# Fitting a minibinder to NusB

The site on NusB, a transcription antitermination protein from Aromatoleum aromaticum, poses a problem of mixed chemistry. Hydrophobic side chains lie among glutamines, serines and exposed backbone, so a binder must cover the greasy parts without leaving polar groups stranded.

Target sequence: MSSKAARRRAREFALQGIYQWLLSANSMLLIEEHVSQVSGFDKADRELFISLLRGTLNNVDDLQAEFAPFIHRAVHELSPVERAILLLATHELKHNLDTPYRVIINEAIELAKSYGGTDGHRFVNGVLDKLATQLRVTEVSAGRS

Starting binder, 68 residues: MSLEEEIRRYLEYMSPELRELFEKVYARARSNEAMLEVLKNFLEYYRERGDEDEGEGQLRLLYSFVAQ

Predicted structure:
């Protein structure tokens, strides 16, 4: 089992890949290769990175449909960083059921603090709190407060 | 017009502080054609929105991966 730090780095690298995809016509394969060559990538959980990047980029429309009801503007009006964070976290909430929803949300908030606008983390937190009530019903009910 | 020339044209729309950060990213990424496209589209986003905080966050994300 990889370390918490290695999983956090995998999320950071996945965010970078998703951001590149949003801002370019580059293919998922090219992006995966580019990010894999970044210094420090050897410290990341490679298996998690691949699953996050591919799982997100193969399902962008479906993932955006999941979180779109909880934003008050069109998805294309979001900052590309916030959009990428929401895509990544929505993928994790839907598919990474062994990862507690509170961990997924906390990691997304930390990404937003590092790379988002001044209050982006509050926006991300609000959206994901609502989304978790839909995607993690049993877990949220059991862990209330 | 080359992609590099298009990028230089868009630099006029950045504040001095943001331009300095952009140029650090550009210096590290300029030999990578795929990254030049990302940077051009970042510049177009910034020109249309003009939001300093969002621009800085995006450039920090790009810099964190090219500076290593």
């Amino acid at each position: 089992m990889s370390s918490k730090a290695a999983r956090r780095r995998a999320r950071e690298f996945a965010l970078q890949g998703i951001y590149q995809w949003l801002l370019s016509a580059n293919s998922m394969l090219l992006i995966e290769e580019h990010v894999s060559q970044v210094s420090g990538f050897d410290k990341a959980d490679r298996e998690l990175f691949i699953s996050l990047l591919r799982g997100t980029l193969n399902n962008v429309d479906d993932l955006q449909a999941e979180f779109a009801p909880f934003i008050h503007r069109a998805v294309h009006e979001l900052s590309p960083v916030e959009r990428a964070i929401l895509l990544l976290a929505t993928h994790e909430l839907k598919h990474n059921l062994d990862t507690p929803y509170r961990v997924i949300i906390n990691e997304a908030i930390e990404l937003a603090k590092s790379y988002g606008g001044t209050d982006g983390h509050r926006f991300v937190n609000g959206v994901l709190d609502k989304l978790a009530t839909q995607l993690r019903v049993t877990e949220v009910s059991a862990g209330r407060s | 017009m080359s992609l590099e020339e298009e990028i230089r044209r868009y630099l006029e729309y950045m504040s001095p502080e943001l331009r300095e950060l952009f140029e650090k990213v550009y210096a590290r990424a300029r030999s990578n054609e795929a990254m030049l496209e990302v940077l051009k589209n970042f510049l177009e986003y910034y020109r249309e929105r003009g939001d300093e905080d969002e621009g800085e966050g995006q450039l920090r994300l790009l810099y964190s991966f090219v500076a290593q």

All structures and outcomes here are computed, and none has been checked by experiment. Each mutant is made from and compared with the reference, the best design so far. Replacements are always in the binder, and NusB residues are marked as the target's.

## Mutant 1

Glu37 contacts target Ser24 and Ala25, Phe42 grazes target Tyr19 and Leu23, Leu62 rests on that tyrosine, and Phe65 lies against target Glu12, Phe13, Gln16 and Val38. What do E37D, F42N, L62Q and F65H do?

Result: They are expected to hurt badly. No reliable binding pose emerges, perhaps because three hydrophobic side chains turn polar at once.

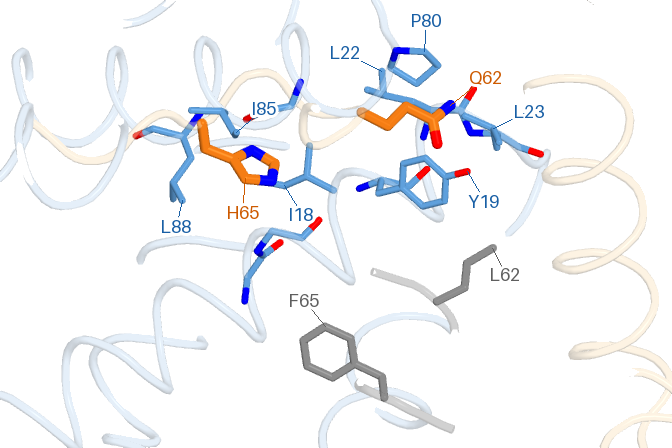
F65H and L62Q overlaid on the reference pose near target Leu15, Tyr19 and Leu23, with old side chains gray, new ones orange and target residues blue. Each close-up shows one of several predicted models, with close polar atoms joined by dashes; only those that persist from model to model count as bonds in the text.

## Mutant 2

Arg49 hydrogen-bonds to the backbone of target His76 and Glu77, Glu54 meets target Ser79, and Leu61 covers target Leu15, Tyr19 and Tyr115. How do R49H, E54Q and L61V fare alongside F42Y?

Result: A weaker binder is expected. Gln54 gains a hydrogen bond to target Ser79, but His49 disengages and Val61 trades target Leu15 for Gln16 and Val81. Valine may be too short here.

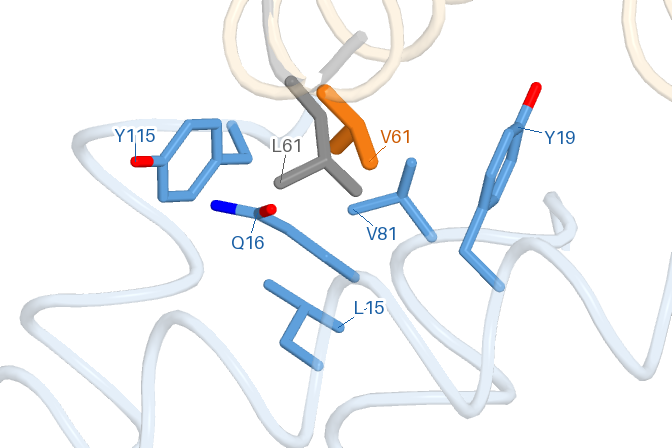
L61V with target Leu15, Gln16, Tyr19, Val81 and Tyr115.

## Mutant 3

Binder Val38 sits against target Gln20 and Leu23, while Gln58 hydrogen-bonds to target Tyr19 and touches Pro80 and Val81. What follows from E37L, V38M and Q58V?

Result: Binding is expected to be much weaker. Met38 reaches target Tyr19, but Leu37 and Val58 lose their predecessors' hydrogen bonds, which extra hydrophobic surface apparently cannot repay.

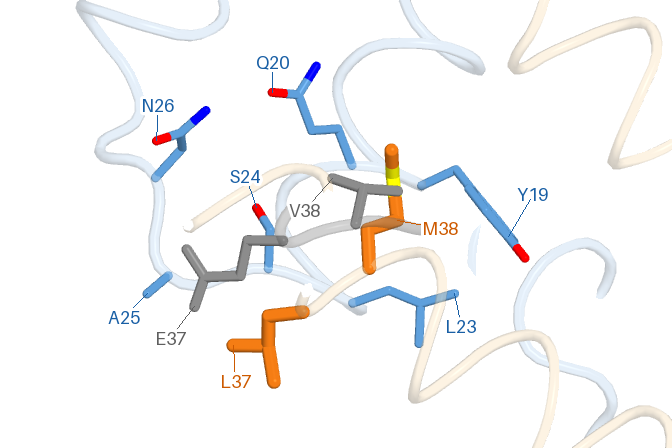
V38M and E37L with target Tyr19, Gln20, Leu23, Ser24 and Ala25.

## Mutant 4

Ala34 makes a backbone hydrogen bond to target Asn26, Arg49 holds target backbone, and Gln68 touches target Ser39. What happens with A34S, R49P and Q68P?

Result: The set is expected to hurt greatly. Ser34 and Pro68 only brush the target, and Pro49 loses contact. Proline lacks a backbone NH and may also strain the third helix.

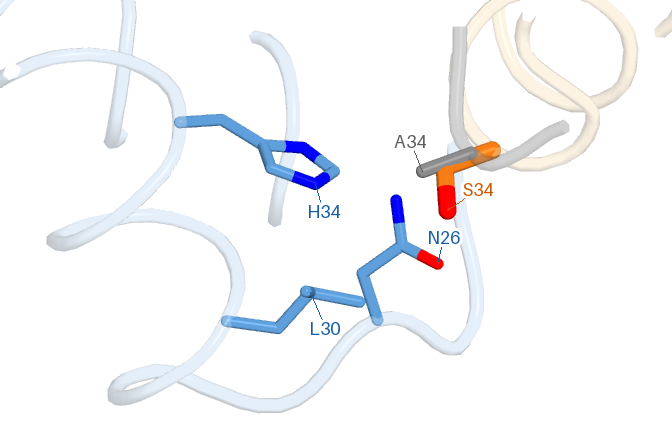
A34S with target Asn26, Leu30 and His34.

## Mutant 5

Asn41 hydrogen-bonds to the backbone of target Leu23. How does N41H fare with A34M, V38L and L62Y, at positions facing target Asn26, Leu23 and Tyr19 respectively?

Result: This is expected to be a far weaker binder. His41 keeps the bond and Met34 adds packing, but Leu38 loses target Leu23, Tyr62 leaves target Tyr19, and Glu37 disengages. The larger side chains may crowd the interface.

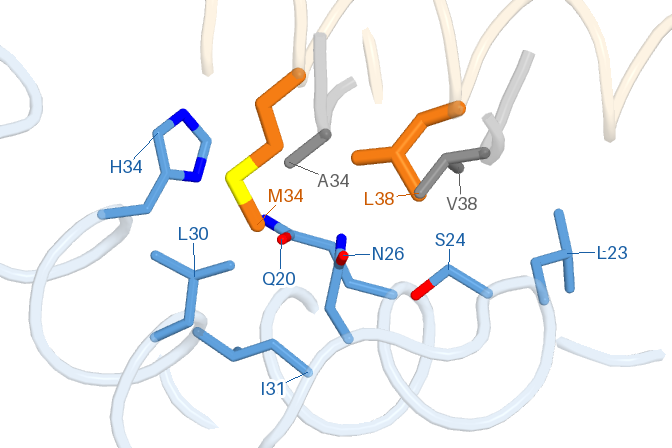
V38L and A34M with target Gln20, Leu23, Asn26, Ile31 and His34.

## Mutant 6

Lys40 has no lasting target contact. What if K40R joins A34S and Q68P, beside target Asn26 and Ser39 respectively?

Result: Binding is expected to stay about the same, and the reference stands. All three new residues touch the target lightly or not at all. By comparison, R49P probably caused the loss in mutant 4.

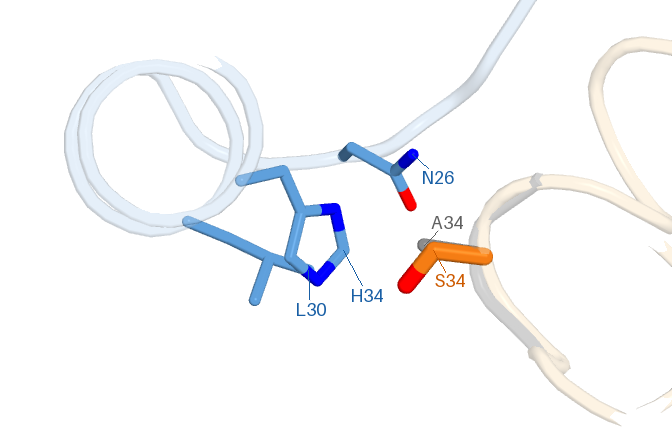
A34S beside target Asn26, Leu30 and His34.

## Mutant 7

Asn32 skims target His34, and Gln58 bonds to target Tyr19. What is the effect of N32G, Q58E and Q68P?

Result: They are expected to hurt. Glu58 keeps that bond but loses target Pro80. Tyr45 gains backbone bonds, while Asp53 releases target Thr118. A charge beside hydrophobic target Val81 may be costly.

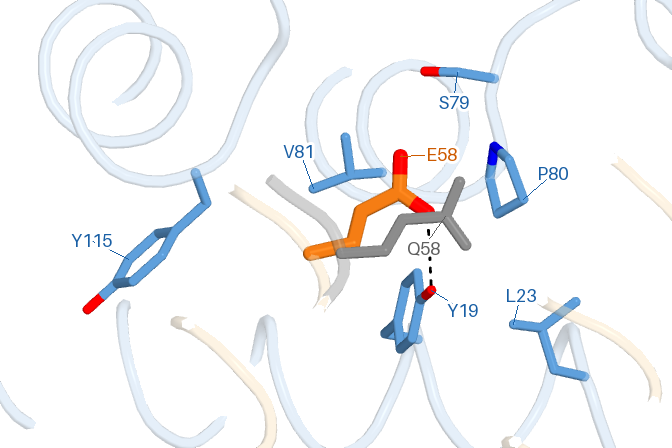
Q58E with target Tyr19, Pro80, Val81 and Tyr115.

## Mutant 8

Asn41 and Arg49 both bond to target backbone, and Phe65 reaches target Val38. How do N41T, R49M and F65H compare?

Result: Weaker binding is expected. Thr41 preserves its bond, Met49 disengages, and His65 loses target Val38. The smaller, more polar ring may cover this surface less well.

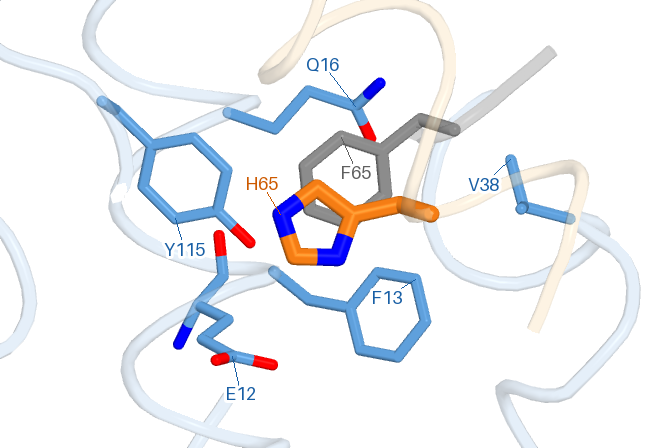
F65H with target Glu12, Phe13, Gln16 and Val38.

## Mutant 9

Ala34 meets target Asn26, binder Val38 meets target Gln20 and Leu23, and Leu62 meets target Tyr19. What do A34S, V38I and L62M bring?

Result: They are expected to help, and this mutant becomes the reference. Ile38 and Met62 keep the same partners. Ser64 now hydrogen-bonds to target Gln16, and Phe65 shifts from target Phe13 and Val38 to Tyr19 and Gln20. Since A34S accompanied no change in mutant 6, a better hydrophobic fit at 38 or 62 seems the likelier cause.

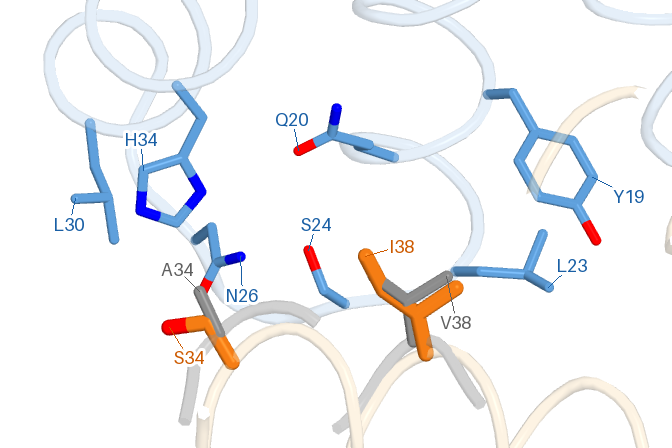
V38I and A34S with target Gln20, Leu23, Asn26 and Leu30.

## Mutant 10

Met35 rests on target His34, Tyr45 on target Ser79 and Pro80, and Arg49 bonds to the backbone of target Glu77. What comes of M35Y, Y45R and R49P?

Result: Little change is expected, so the reference stays. All three contacts fade, but Tyr46 picks up target Pro80 and Asp53 engages target Gly117 and Thr118 more fully. That may compensate, making the cost of Pro49 depend on its surroundings.

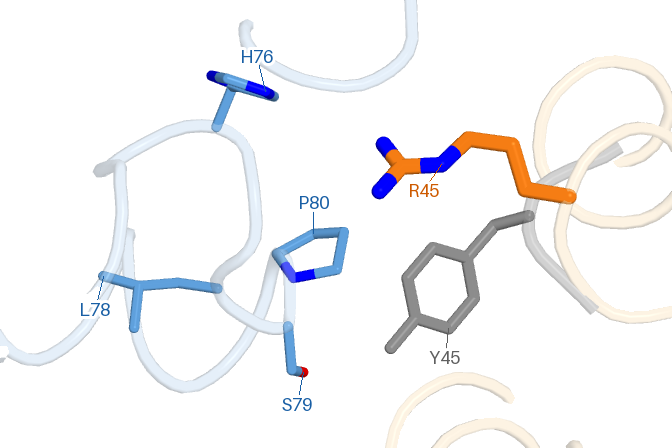
Y45R with target His76, Leu78, Ser79 and Pro80.

## Mutant 11

Glu37 and Asn41 bond to target backbone, Tyr45 touches target Pro80, and Phe65 covers target Gln16, Tyr19 and Gln20. What about E37Q, N41D, Y45T and F65A?

Result: A much weaker binder is expected. All four positions lose firm contact. Alanine cannot replace a ring's surface, and aspartate cannot donate a hydrogen bond to a backbone carbonyl, so both plausibly contribute.

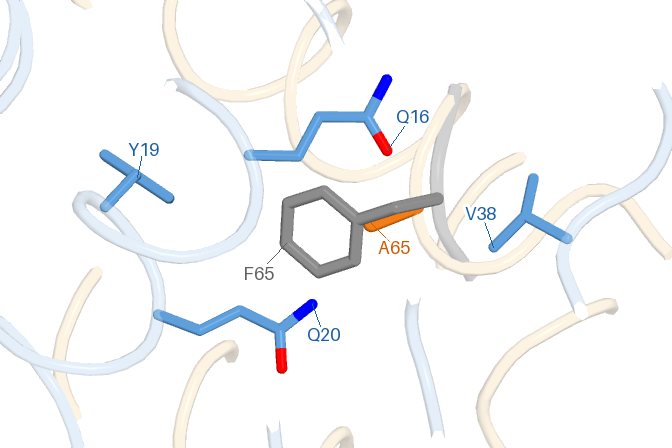
F65A with target Gln16, Tyr19, Gln20 and Val38.

## Mutant 12

Ile38 lies against target Gln20 and Leu23, Asp53 bonds to target Thr118, and Phe65 covers target Tyr19. How do I38K, D53E and F65I fare?

Result: They are expected to hurt severely, and the binder finds no dependable pose. Burying a lysine against leucine is one possible cause, losing the aromatic ring another.

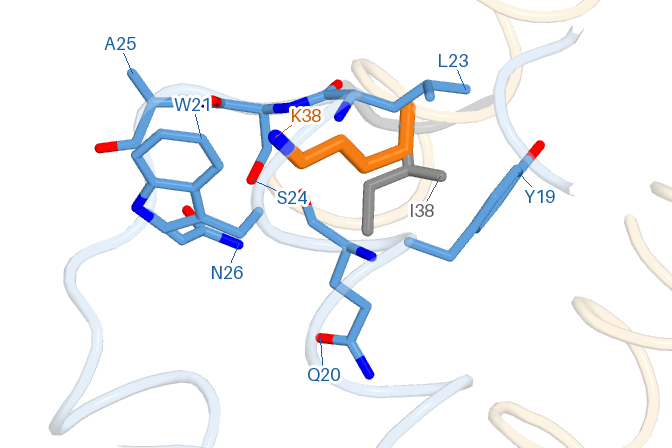
I38K overlaid on the reference pose near target Tyr19, Gln20, Leu23 and Ser24.

## Mutant 13

Binder Glu12 and Leu59 make no lasting target contact, Phe42 grazes target Tyr19 and Leu23, and Arg49 bonds to target Glu77. What do E12P, F42V, R49P and L59V do?

Result: Far weaker binding is expected, with no trustworthy pose. The few contacts at stake hardly explain this. Two helical prolines and two smaller hydrophobic residues may undermine the fold.

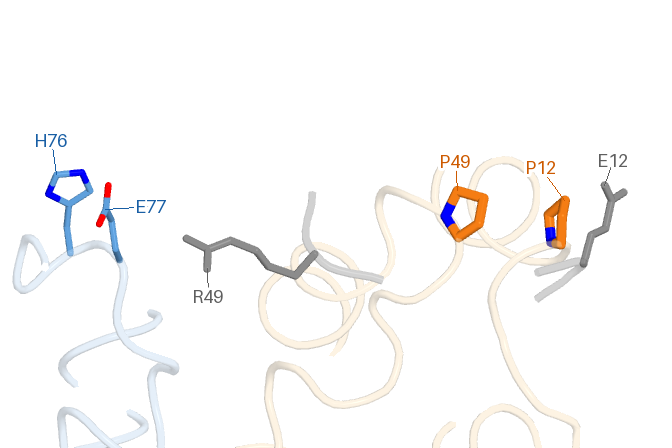
R49P and E12P overlaid on the reference pose, with target His76 and Glu77.

## Mutant 14

Glu54 touches target Ser79 near the like-charged Glu82, Arg60 skims target Ser114 and Tyr115, and Ser64 bonds to target Gln16. What follows from E54V, R60E and S64P?

Result: The combination is expected to hurt heavily. Val54 removes the repulsion but retains only a glancing contact, as does Glu60. Pro64 loses the hydrogen bond and may distort the helix carrying Phe65.

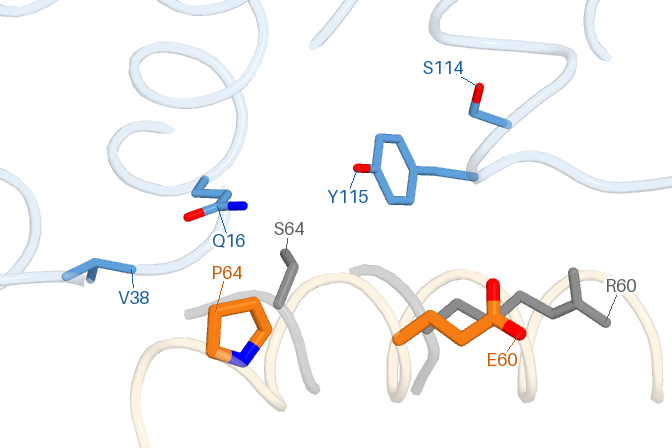
S64P and R60E with target Gln16, Val38, Ser114 and Tyr115.

## Mutant 15

Asn32 is now free of the target, Arg49 and Asp53 bond to target Glu77 and Thr118, and Leu61 covers target Leu15, Tyr19 and Tyr115. How do N32A, R49L, D53E and L61Y compare?

Result: This is expected to be a much weaker binder. Leu49 and Glu53 keep their partners, and Tyr61 adds a hydrogen bond to the backbone of target Gln16. However, Ser64 and Met35 lose their contacts, suggesting that tyrosine's bulk displaces the binder.

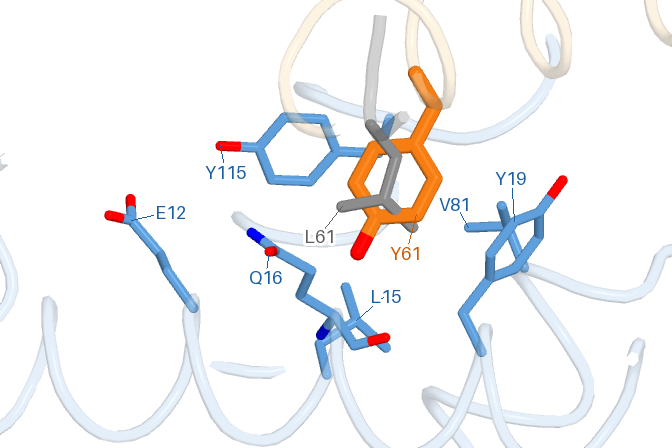
L61Y with target Leu15, Gln16, Tyr19, Val81 and Tyr115.

## Mutant 16

Phe42 and Arg60 only skim the target, Glu54 touches target Ser79, and Phe65 spans target Gln16, Tyr19 and Gln20. What happens with F42L, E54N, R60M and F65Q?

Result: They are expected to hurt greatly, leaving no credible pose. Losing both phenylalanines, as in mutant 1, may remove essential packing.

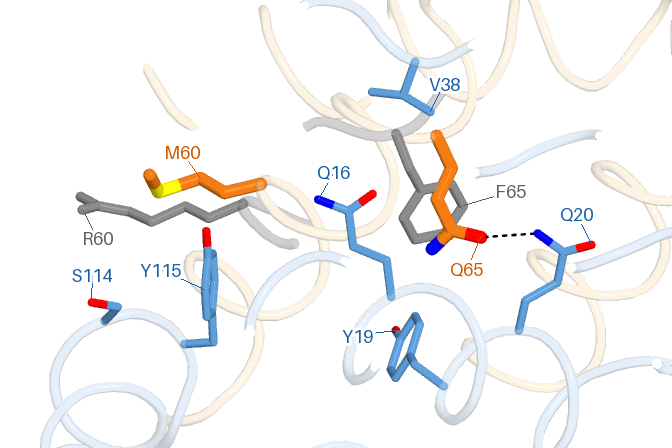
F65Q and R60M overlaid on the reference pose near target Gln16, Tyr19, Gln20 and Tyr115.

## Mutant 17

Phe22 and Lys40 have no lasting target contact, Met35 rests on target His34, and Tyr45 touches target Ser79 and Pro80. What do F22V, M35F, K40R and Y45D bring?

Result: A stronger binder is expected, and it becomes the reference. Phe35 rests on target His34, Ile38 extends to target Ser24, and Asp45 only brushes target Leu23. Ring-to-ring packing at 35 may help, though no replacement is isolated and tyrosine there barely engages in mutant 10.

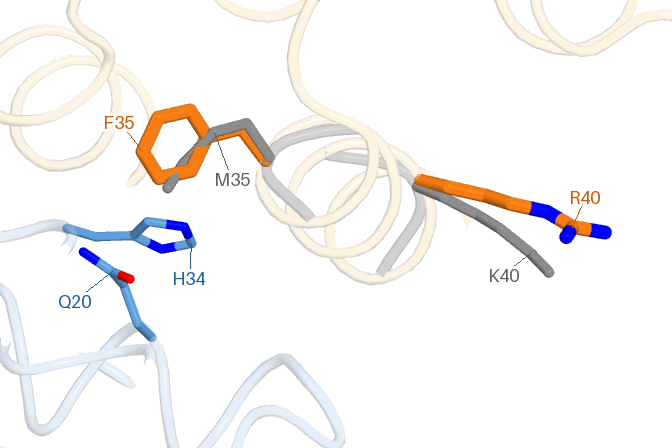
M35F and K40R, with target Gln20 and His34.

## Mutant 18

Ser34 now bonds to target Asn26, Phe35 meets target His34, Asn41 bonds to target Leu23, and Phe42 grazes target Tyr19 and Leu23. What is the effect of S34I, F35W, N41D and F42Y?

Result: Binding is expected to be far weaker. Ile34 reaches target Leu30 and His34, but both hydrogen bonds vanish, Trp35 and Tyr42 hardly engage, and Phe65 slips off target Tyr19 and Gln20. Added bulk and lost donors probably unseat the binder.

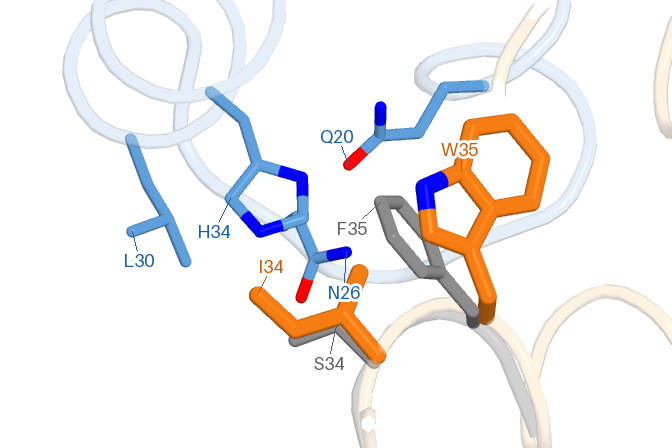
S34I and F35W with target Gln20, Asn26, Leu30 and His34.

## What this target wants

The best design is mutant 17, which carries F22V, A34S, M35F, V38I, K40R, Y45D and L62M. It has a confidently modelled interface and is expected to be a much stronger binder than the start.

Final sequence: MSLEEEIRRYLEYMSPELRELVEKVYARARSNESFLEILRNFLEDYRERGDEDEGEGQLRLMYSFVAQ

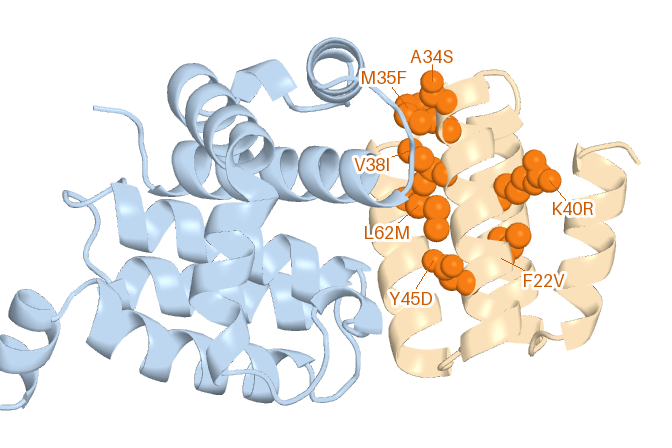
The final complex, with the target pale blue, the binder pale orange and side chains that differ from the start as orange spheres.

The predictions favor closely fitted hydrophobic residues on the binder's third and fourth helices. Leu61, Met62 and Phe65 gather around target Tyr19, Ile38 covers target Gln20 and Leu23, and Phe35 meets target His34. Phe42 barely reaches the target, yet every mutant replacing it is expected to be weaker.

Around this core, the predictions favor polar partners: Ser34 for target Asn26, Glu37 beside target Ser24, Asn41 for the backbone of target Leu23, Asp53 for target Thr118, Glu54 beside target Ser79, neutral Gln58 for target Tyr19, and Ser64 for target Gln16. Positions 40 and 45 appear more tolerant.

Because replacements come in groups, the warnings are inferences too. The predictions argue against replacing Phe65, resizing Leu61, placing charge at 38, 41 or 58, and, in most settings, putting proline inside a helix.